# Side-chain changes in a minibinder against a Levilactobacillus DUF5626 protein

The target was a DUF5626 domain-containing protein from Levilactobacillus, possibly one domain of it: MHRFTPALLITLTTFGLALTAPTPTATAQAATWHKGTPKIIRGKWRGTTHKVKQIHYQGHADLIIKAKSITNNPALPPRDPNYSTKLHYKKTGKKTYTIKGRQYNNAPAKGVKITFKIKVYSHHKIHFKIMHDGRTGNNGIFHRA

The starting design was a 71-residue minibinder: MLTLEEFKEIGKILEDMAKSKVSKDPGSMEFLEKVLKAHKEIVKESKDPEEIKMAKKLIKKAEKILEQINQ

This is the structural model for those sequences.
Amino acid sequence: MHRFTPALLITLTTFGLALTAPTPTATAQAATWHKGTPKIIRGKWRGTTHKVKQIHYQGHADLIIKAKSITNNPALPPRDPNYSTKLHYKKTGKKTYTIKGRQYNNAPAKGVKITFKIKVYSHHKIHFKIMHDGRTGNNGIFHRA
Amino acid sequence: MLTLEEFKEIGKILEDMAKSKVSKDPGSMEFLEKVLKAHKEIVKESKDPEEIKMAKKLIKKAEKILEQINQ
Repeated sequence: MHRFTPALLITLTTFGLALTAPTPTATAQAATWHKGTPKIIRGKWRGTTHKVKQIHYQGHADLIIKAKSITNNPALPPRDPNYSTKLHYKKTGKKTYTIKGRQYNNAPAKGVKITFKIKVYSHHKIHFKIMHDGRTGNNGIFHRA
Repeated sequence: MLTLEEFKEIGKILEDMAKSKVSKDPGSMEFLEKVLKAHKEIVKESKDPEEIKMAKKLIKKAEKILEQINQ
């Protein structure tokens, strides 16, 4: 006679607890910020080539991600290279990272706050976005150079 | 002869450069030089008054950026 078994009561309690957490991983993804950059994105990256045929101009963005720094050279419009340090990152999704730090131009001594978002498609392909700089030529698909 | 869309594309790029604090770096200087060369040639050679007008507008925008760089 096992119809009222303690295992059934234990099972109901166990299943009830298991059914109460439909998306706990979403809030758990607000994990601690880590110093530096994710290892899997470190290296040199080349952005899409942009052409302005009518003036015989072309360029591409360049991105160098090191353990403690990010350098990005804009493609279009042409602008001074940007150098960012004091970096911290956290994983904000599967193969998706948010990186915060301070960016230095040629002029500002103290720099400005900057946030990058990077989605990793493969070892050789990422989407790179500067949250504060949505203008032409600095965001999008980059391939490992 | 350039189309209206082609003039607008360069105009938008120049507007973005003006909003950025562009310095005297080789890339910015090359871009501006190429804009000036191409559109000054249009002003000199074109027989279309509207094309000349649009080229002059872009020349003025590029020269203003050069002034900002050299200030």

The target site included a strand-and-loop segment from Lys51 to Gly59, a loop running through Leu76, Pro77, Pro78, Arg79 and Asp80, and the loop residues Asn105 and Asn106. The binder faced it with helices 1 and 2 and their connecting loop.

All structures and shifts in binding were computed, and none was checked by experiment. Each variant was compared with its parent sequence, the best design up to that point.

## 1. Phenylalanine 31 to leucine

Changing phenylalanine 31 to leucine in helix 2 left the ranking about the same. The smaller side chain kept target Tyr57 and Pro78 but lost target Ile55. Binder Ile10 and Val35 took up packing on that isoleucine, perhaps compensating. Phe31 was retained.

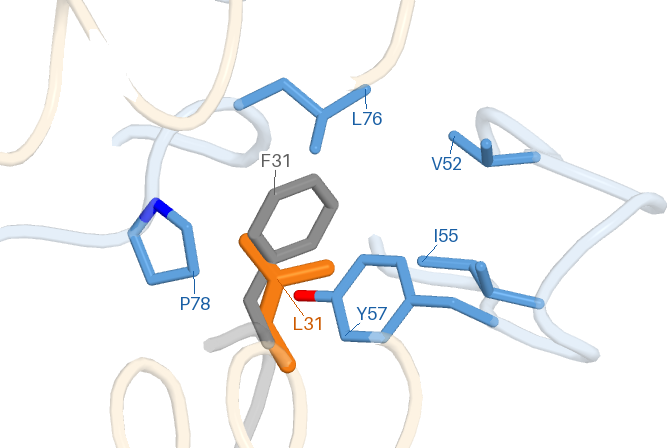
Phenylalanine 31 (gray) to leucine (orange), with target Val52, Ile55, Tyr57, Leu76 and Pro78 (blue). Dashes in these pictures mark polar contacts in a single prediction; the text goes by what most predictions agree on, which may be fewer bonds.

## 2. Glutamate 15 to lysine

The change of glutamate 15 to lysine was computed to be roughly neutral and was not kept. Neither residue at this helix 1 position made lasting contact with the target, which probably explains why reversing the charge mattered little.

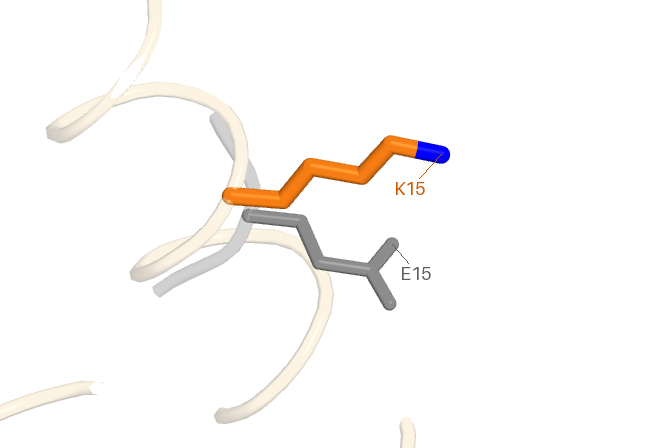
Glutamate 15 to lysine, with no target residue near enough to show.

## 3. Glutamate 30 to isoleucine

With glutamate 30 changed to isoleucine in helix 2, the variant ranked about level with the parent sequence and was set aside. Glutamate only grazed target Tyr57, and isoleucine found no steady partner for its hydrophobic surface.

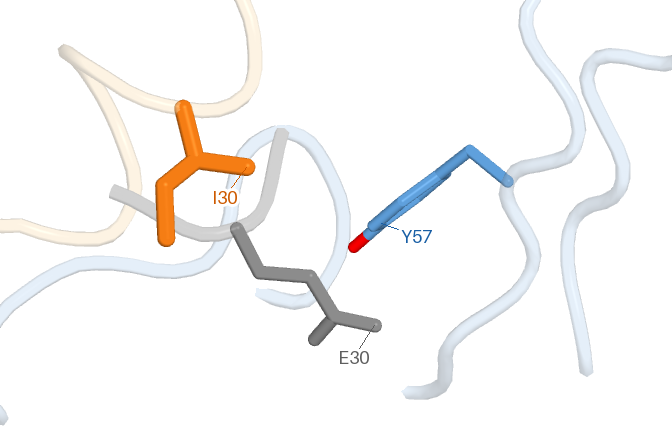
Glutamate 30 to isoleucine, beside target Tyr57.

## 4. Glutamate 9 to arginine

Changing glutamate 9 to arginine in helix 1 left the modelled interaction essentially unaltered. A hydrogen bond to target Gln54 gave way to one with the backbone of target Lys51, plausibly an even trade. Glu9 stayed in the binder.

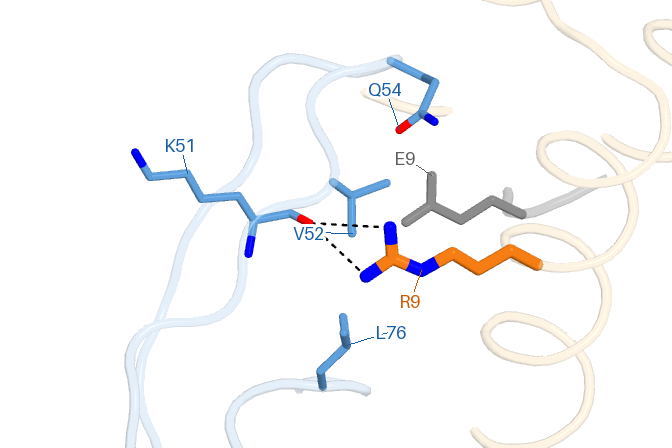
Glutamate 9 to arginine, with target Lys51, Val52, Gln54 and Leu76.

## 5. Glutamate 30 to tryptophan and lysine 34 to glutamate

Together, glutamate 30 to tryptophan and lysine 34 to glutamate hardly moved the ranking. The large indole packed against target Ile55, Tyr57 and Pro78. Binder Glu34 kept target Ile55 but lost lysine's contact with target Tyr57 and its hydrogen bond to the target His56 backbone, while binder Phe31 lost target Pro78. Gains and losses along helix 2 may have cancelled, and neither change was kept.

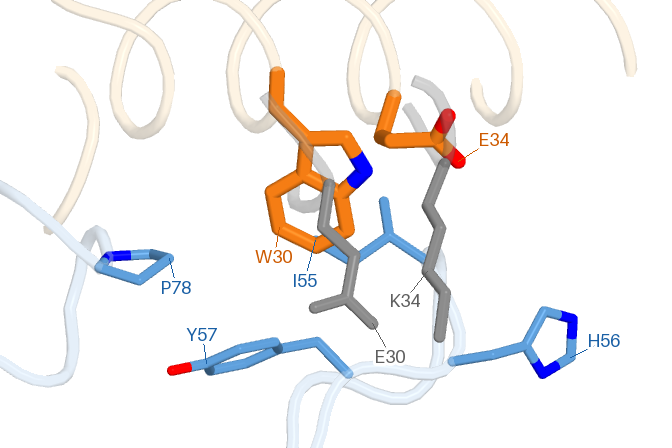
Glutamate 30 to tryptophan and lysine 34 to glutamate, with target Ile55, His56, Tyr57 and Pro78.

## 6. Valine 22 to phenylalanine and lysine 34 to tyrosine

Valine 22 to phenylalanine, paired with lysine 34 to tyrosine, ranked lower and was dropped. In the parent sequence, loop residue Val22 had brushed target Pro78 and Arg79, while Lys34 lay along target Ile55, His56 and Tyr57. The variant could not be placed reliably on the target, so contacts could not explain the decline or assign it to either ring.

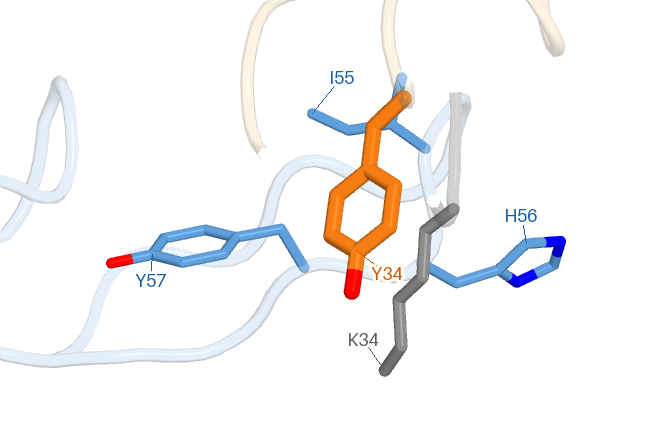
Lysine 34 to tyrosine, with target Ile55, His56 and Tyr57.

## 7. Glutamate 6 to glutamine

Changing glutamate 6 to glutamine in helix 1 had little predicted effect. Glutamate had packed against target Gln54 and made a backbone hydrogen bond with it, whereas glutamine held no persistent contact. These interactions seemed dispensable here, although the parent sequence kept Glu6.

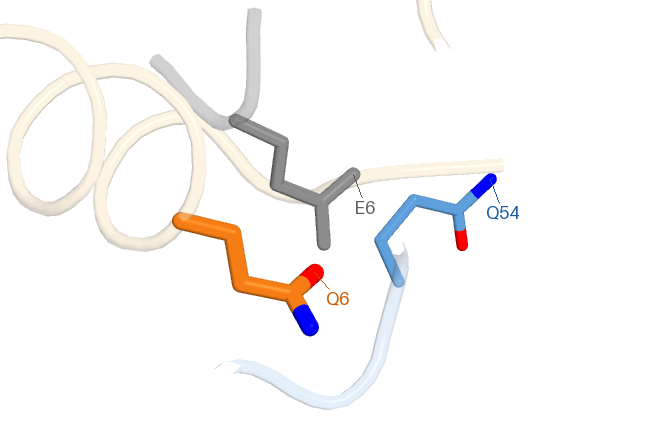
Glutamate 6 to glutamine, beside target Gln54.

## 8. Aspartate 16 to leucine and alanine 38 to leucine

Aspartate 16 to leucine and alanine 38 to leucine were jointly predicted to stabilize the complex. In helix 1, Leu16 met target Pro77 as aspartate had, but offered the nonpolar ring a hydrocarbon instead of a charge. In helix 2, Leu38 rested against target Gln54 and Ile55, which alanine had scarcely reached. Binder Ile10 also gained target Ile55, and binder Glu30 gained target Tyr57.

Better burial of nonpolar surface was the likely cause, though neither leucine was tested alone. Both entered the parent sequence.

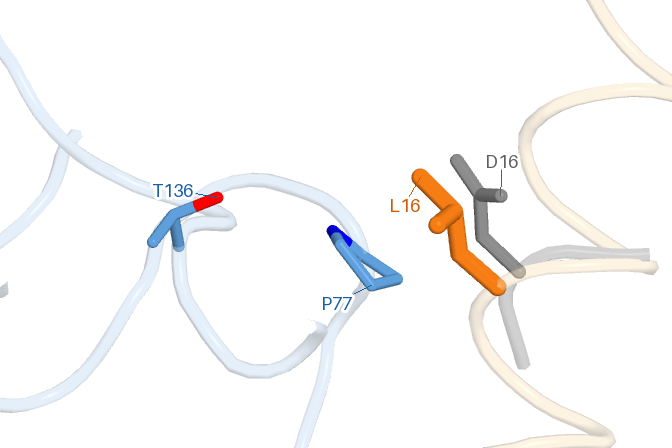
Aspartate 16 to leucine, with target Pro77 and Thr136.

## 9. Glycine 27 to lysine

The modelled interaction got stronger on changing glycine 27 to lysine in helix 2. Glycine had only skimmed target Tyr57 and Pro78. Lysine lay against that tyrosine and hydrogen-bonded to the target Gln58 backbone, a pairing that probably suited its long aliphatic stem and amino tip. The backbone of binder Lys21 also gained a hydrogen bond to target Asn106. Lys27 was carried forward.

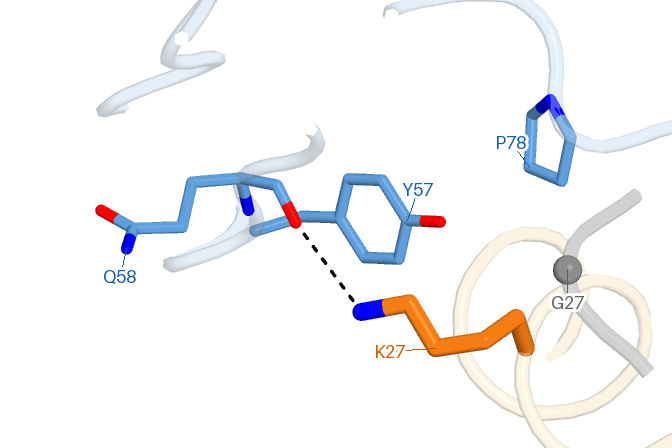
Glycine 27 to lysine, with target Tyr57, Gln58 and Pro78.

## 10. Phenylalanine 31 to tryptophan and lysine 34 to valine

Combining phenylalanine 31 to tryptophan with lysine 34 to valine was computed to be strongly unfavorable, and both were discarded. Binder Phe31 had spanned target Ile55, Tyr57 and Pro78, and binder Lys34 had bonded to the target His56 backbone. No dependable binding geometry emerged for the variant. Tryptophan may have been too bulky, and valine favors helices poorly, but both explanations remained conjecture.

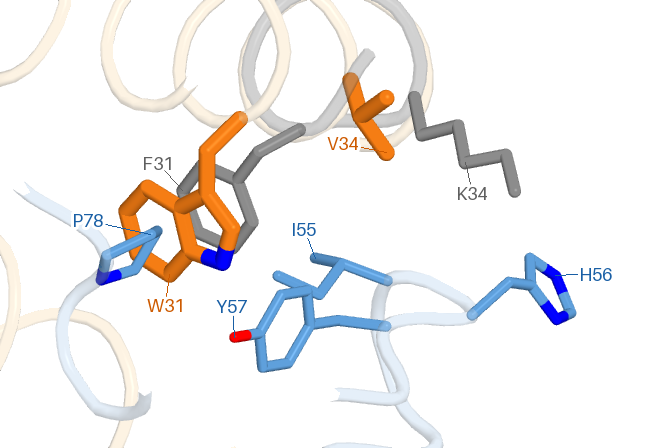
Phenylalanine 31 to tryptophan and lysine 34 to valine, with target Ile55, His56, Tyr57 and Pro78.

## 11. Serine 23 to asparagine

Changing serine 23 to asparagine in the binder loop weakened the modelled interaction. Serine had hydrogen-bonded to target Asp80 through both backbone and side chain, whereas asparagine merely grazed target Arg79 and Asn106. Binder Lys21 lost its bonds to target Asp80 and Asn106, although binder Asp25 gained contacts with target Arg79 and Asp80. The small hydroxyl apparently helped position the loop, and Ser23 was retained.

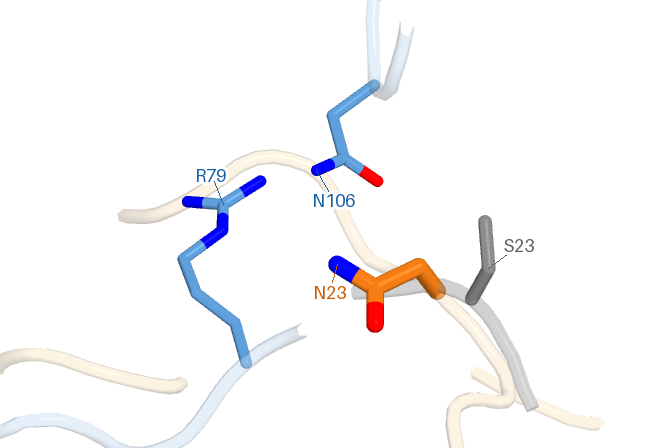
Serine 23 to asparagine, with the old binder overlaid on the new pose, near target Arg79 and Asn106.

## 12. Glutamate 6 to asparagine and lysine 27 to leucine

The variant with glutamate 6 to asparagine and lysine 27 to leucine ranked far lower and was not kept. Binder Asn6 preserved the contacts with target Gln54. Binder Leu27 met target Pro78 instead of Tyr57 and had no side-chain donor for target Gln58, while binder Lys21 lost its bonds to target Asp80 and Asn106. The contacts pointed toward position 27, but the paired changes left that unproven.

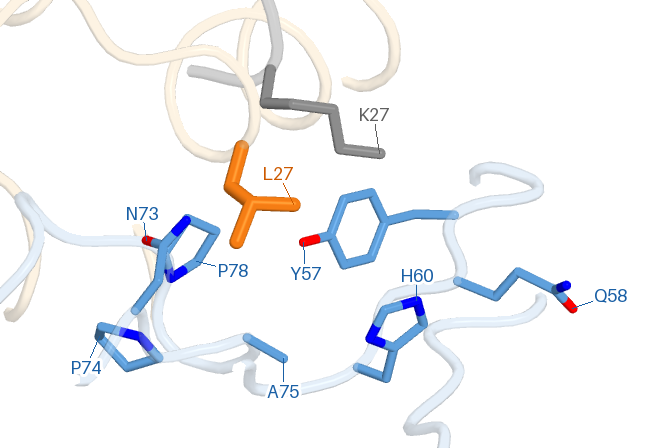
Lysine 27 to leucine, with surrounding target residues including Tyr57, Gln58 and Pro78.

## 13. Serine 28 to isoleucine

Serine 28 to isoleucine ranked higher and joined the parent sequence. The serine, in helix 2, had by this stage only lightly touched target Pro78 and Arg79. Isoleucine packed against both, probably covering the proline ring and the aliphatic part of the arginine. Binder Asp25 also no longer sat near target Asp80, which may have eased charge repulsion.

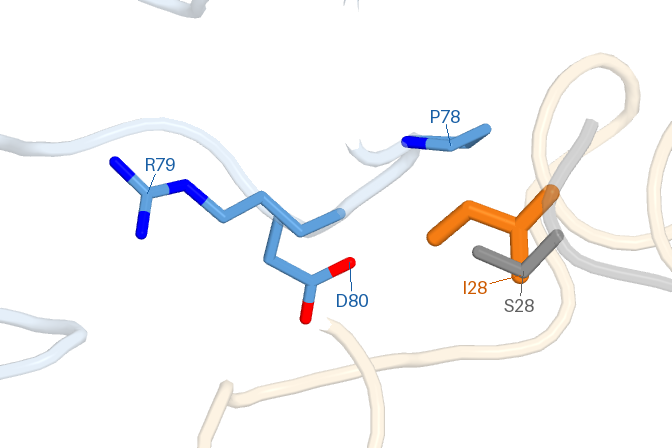
Serine 28 to isoleucine, with target Pro78, Arg79 and Asp80.

## 14. Phenylalanine 31 to leucine

In this parent sequence, phenylalanine 31 to leucine was predicted to destabilize the complex greatly, so Phe31 stayed. As in variant 1, leucine kept target Tyr57 and Pro78 but lost Ile55. This time binder Met17 also lost target Pro78.

The same change had earlier been neutral, and the similar contacts did not fully explain the difference. Binder Ile10 already touched target Ile55, so perhaps it had no further compensation to offer. Tolerance in one sequence need not carry over to another.

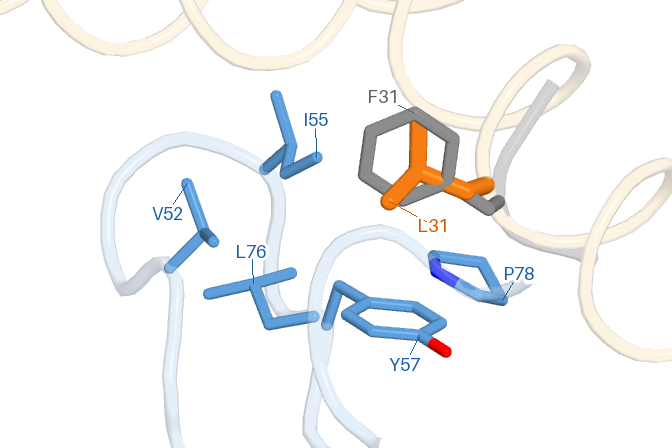
Phenylalanine 31 to leucine, with target Val52, Ile55, Tyr57, Leu76 and Pro78.

## 15. Methionine 17 to tyrosine

The modelled interaction became much weaker when methionine 17 was changed to tyrosine in helix 1. Methionine had covered target Pro77 and Pro78. Tyrosine kept only the latter, adding a hydrogen bond to its backbone. Meanwhile binder Ser20 lost target Arg79, and binder Lys21 lost its bonds to target Asp80 and Asn106. The rigid ring may have displaced the binder loop at a cost the new bond could not repay. Met17 was retained.

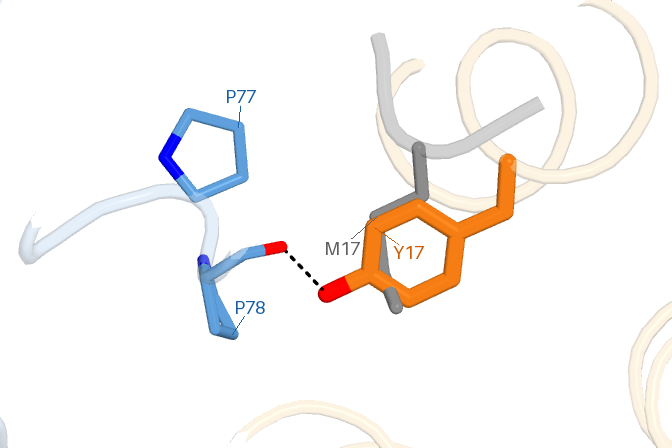
Methionine 17 to tyrosine, with target Pro77 and Pro78.

## 16. Methionine 17 to tyrosine and lysine 27 to isoleucine

Methionine 17 to tyrosine with lysine 27 to isoleucine was computed to be highly unfavorable, and neither was kept. The changes replaced side chains that had engaged target Pro77 and Pro78 and target Tyr57 and Gln58, respectively. The variant's placement was too uncertain to reveal new contacts. Because tyrosine alone had ranked far lower, isoleucine's share could not be judged.

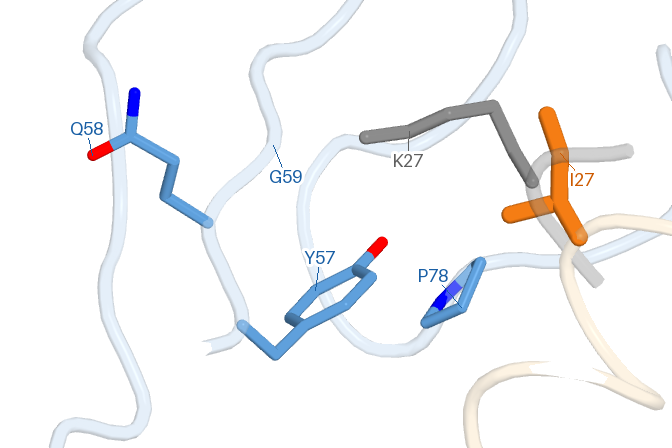
Lysine 27 to isoleucine, with target Tyr57, Gln58, Gly59 and Pro78.

## The final design and what the target favors

The best design was variant 13: MLTLEEFKEIGKILELMAKSKVSKDPKIMEFLEKVLKLHKEIVKESKDPEEIKMAKKLIKKAEKILEQINQ

It carried Leu16, Lys27, Ile28 and Leu38, ranked far higher than the start, and had a confidently predicted interface.

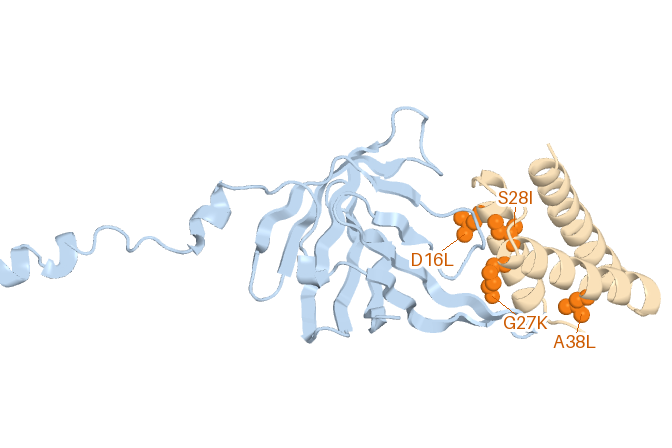
The final complex, with the target pale blue, the binder pale orange and side chains that differ from the start as orange spheres.

The predictions favor nonpolar cover over target Ile55, Tyr57, Pro77 and Pro78. Binder Phe31 bridges the two target segments, with flexible Met17 on the prolines and Ile28 against target Pro78 and Arg79. Binder Ile10 and Ile13 extend this surface, as do Leu16 and Leu38, which were favored as a pair.

They also favor well-placed polar groups on the binder: a long hydrogen-bond donor at 27 reaching the target Gln58 backbone, a small hydroxyl at 23 for target Asp80, and a Lys21 backbone held near target Asp80 and Asn106. Binder positions 6, 9, 15 and 30 tolerated the single changes tried in the starting sequence.

The predictions argue against tyrosine at binder position 17, asparagine at 23 and, in the final interface, leucine at 31. Aliphatic residues at 27, phenylalanine at 22, tryptophan at 31, and tyrosine or valine at 34 also warrant caution, although each was disfavored only alongside another change.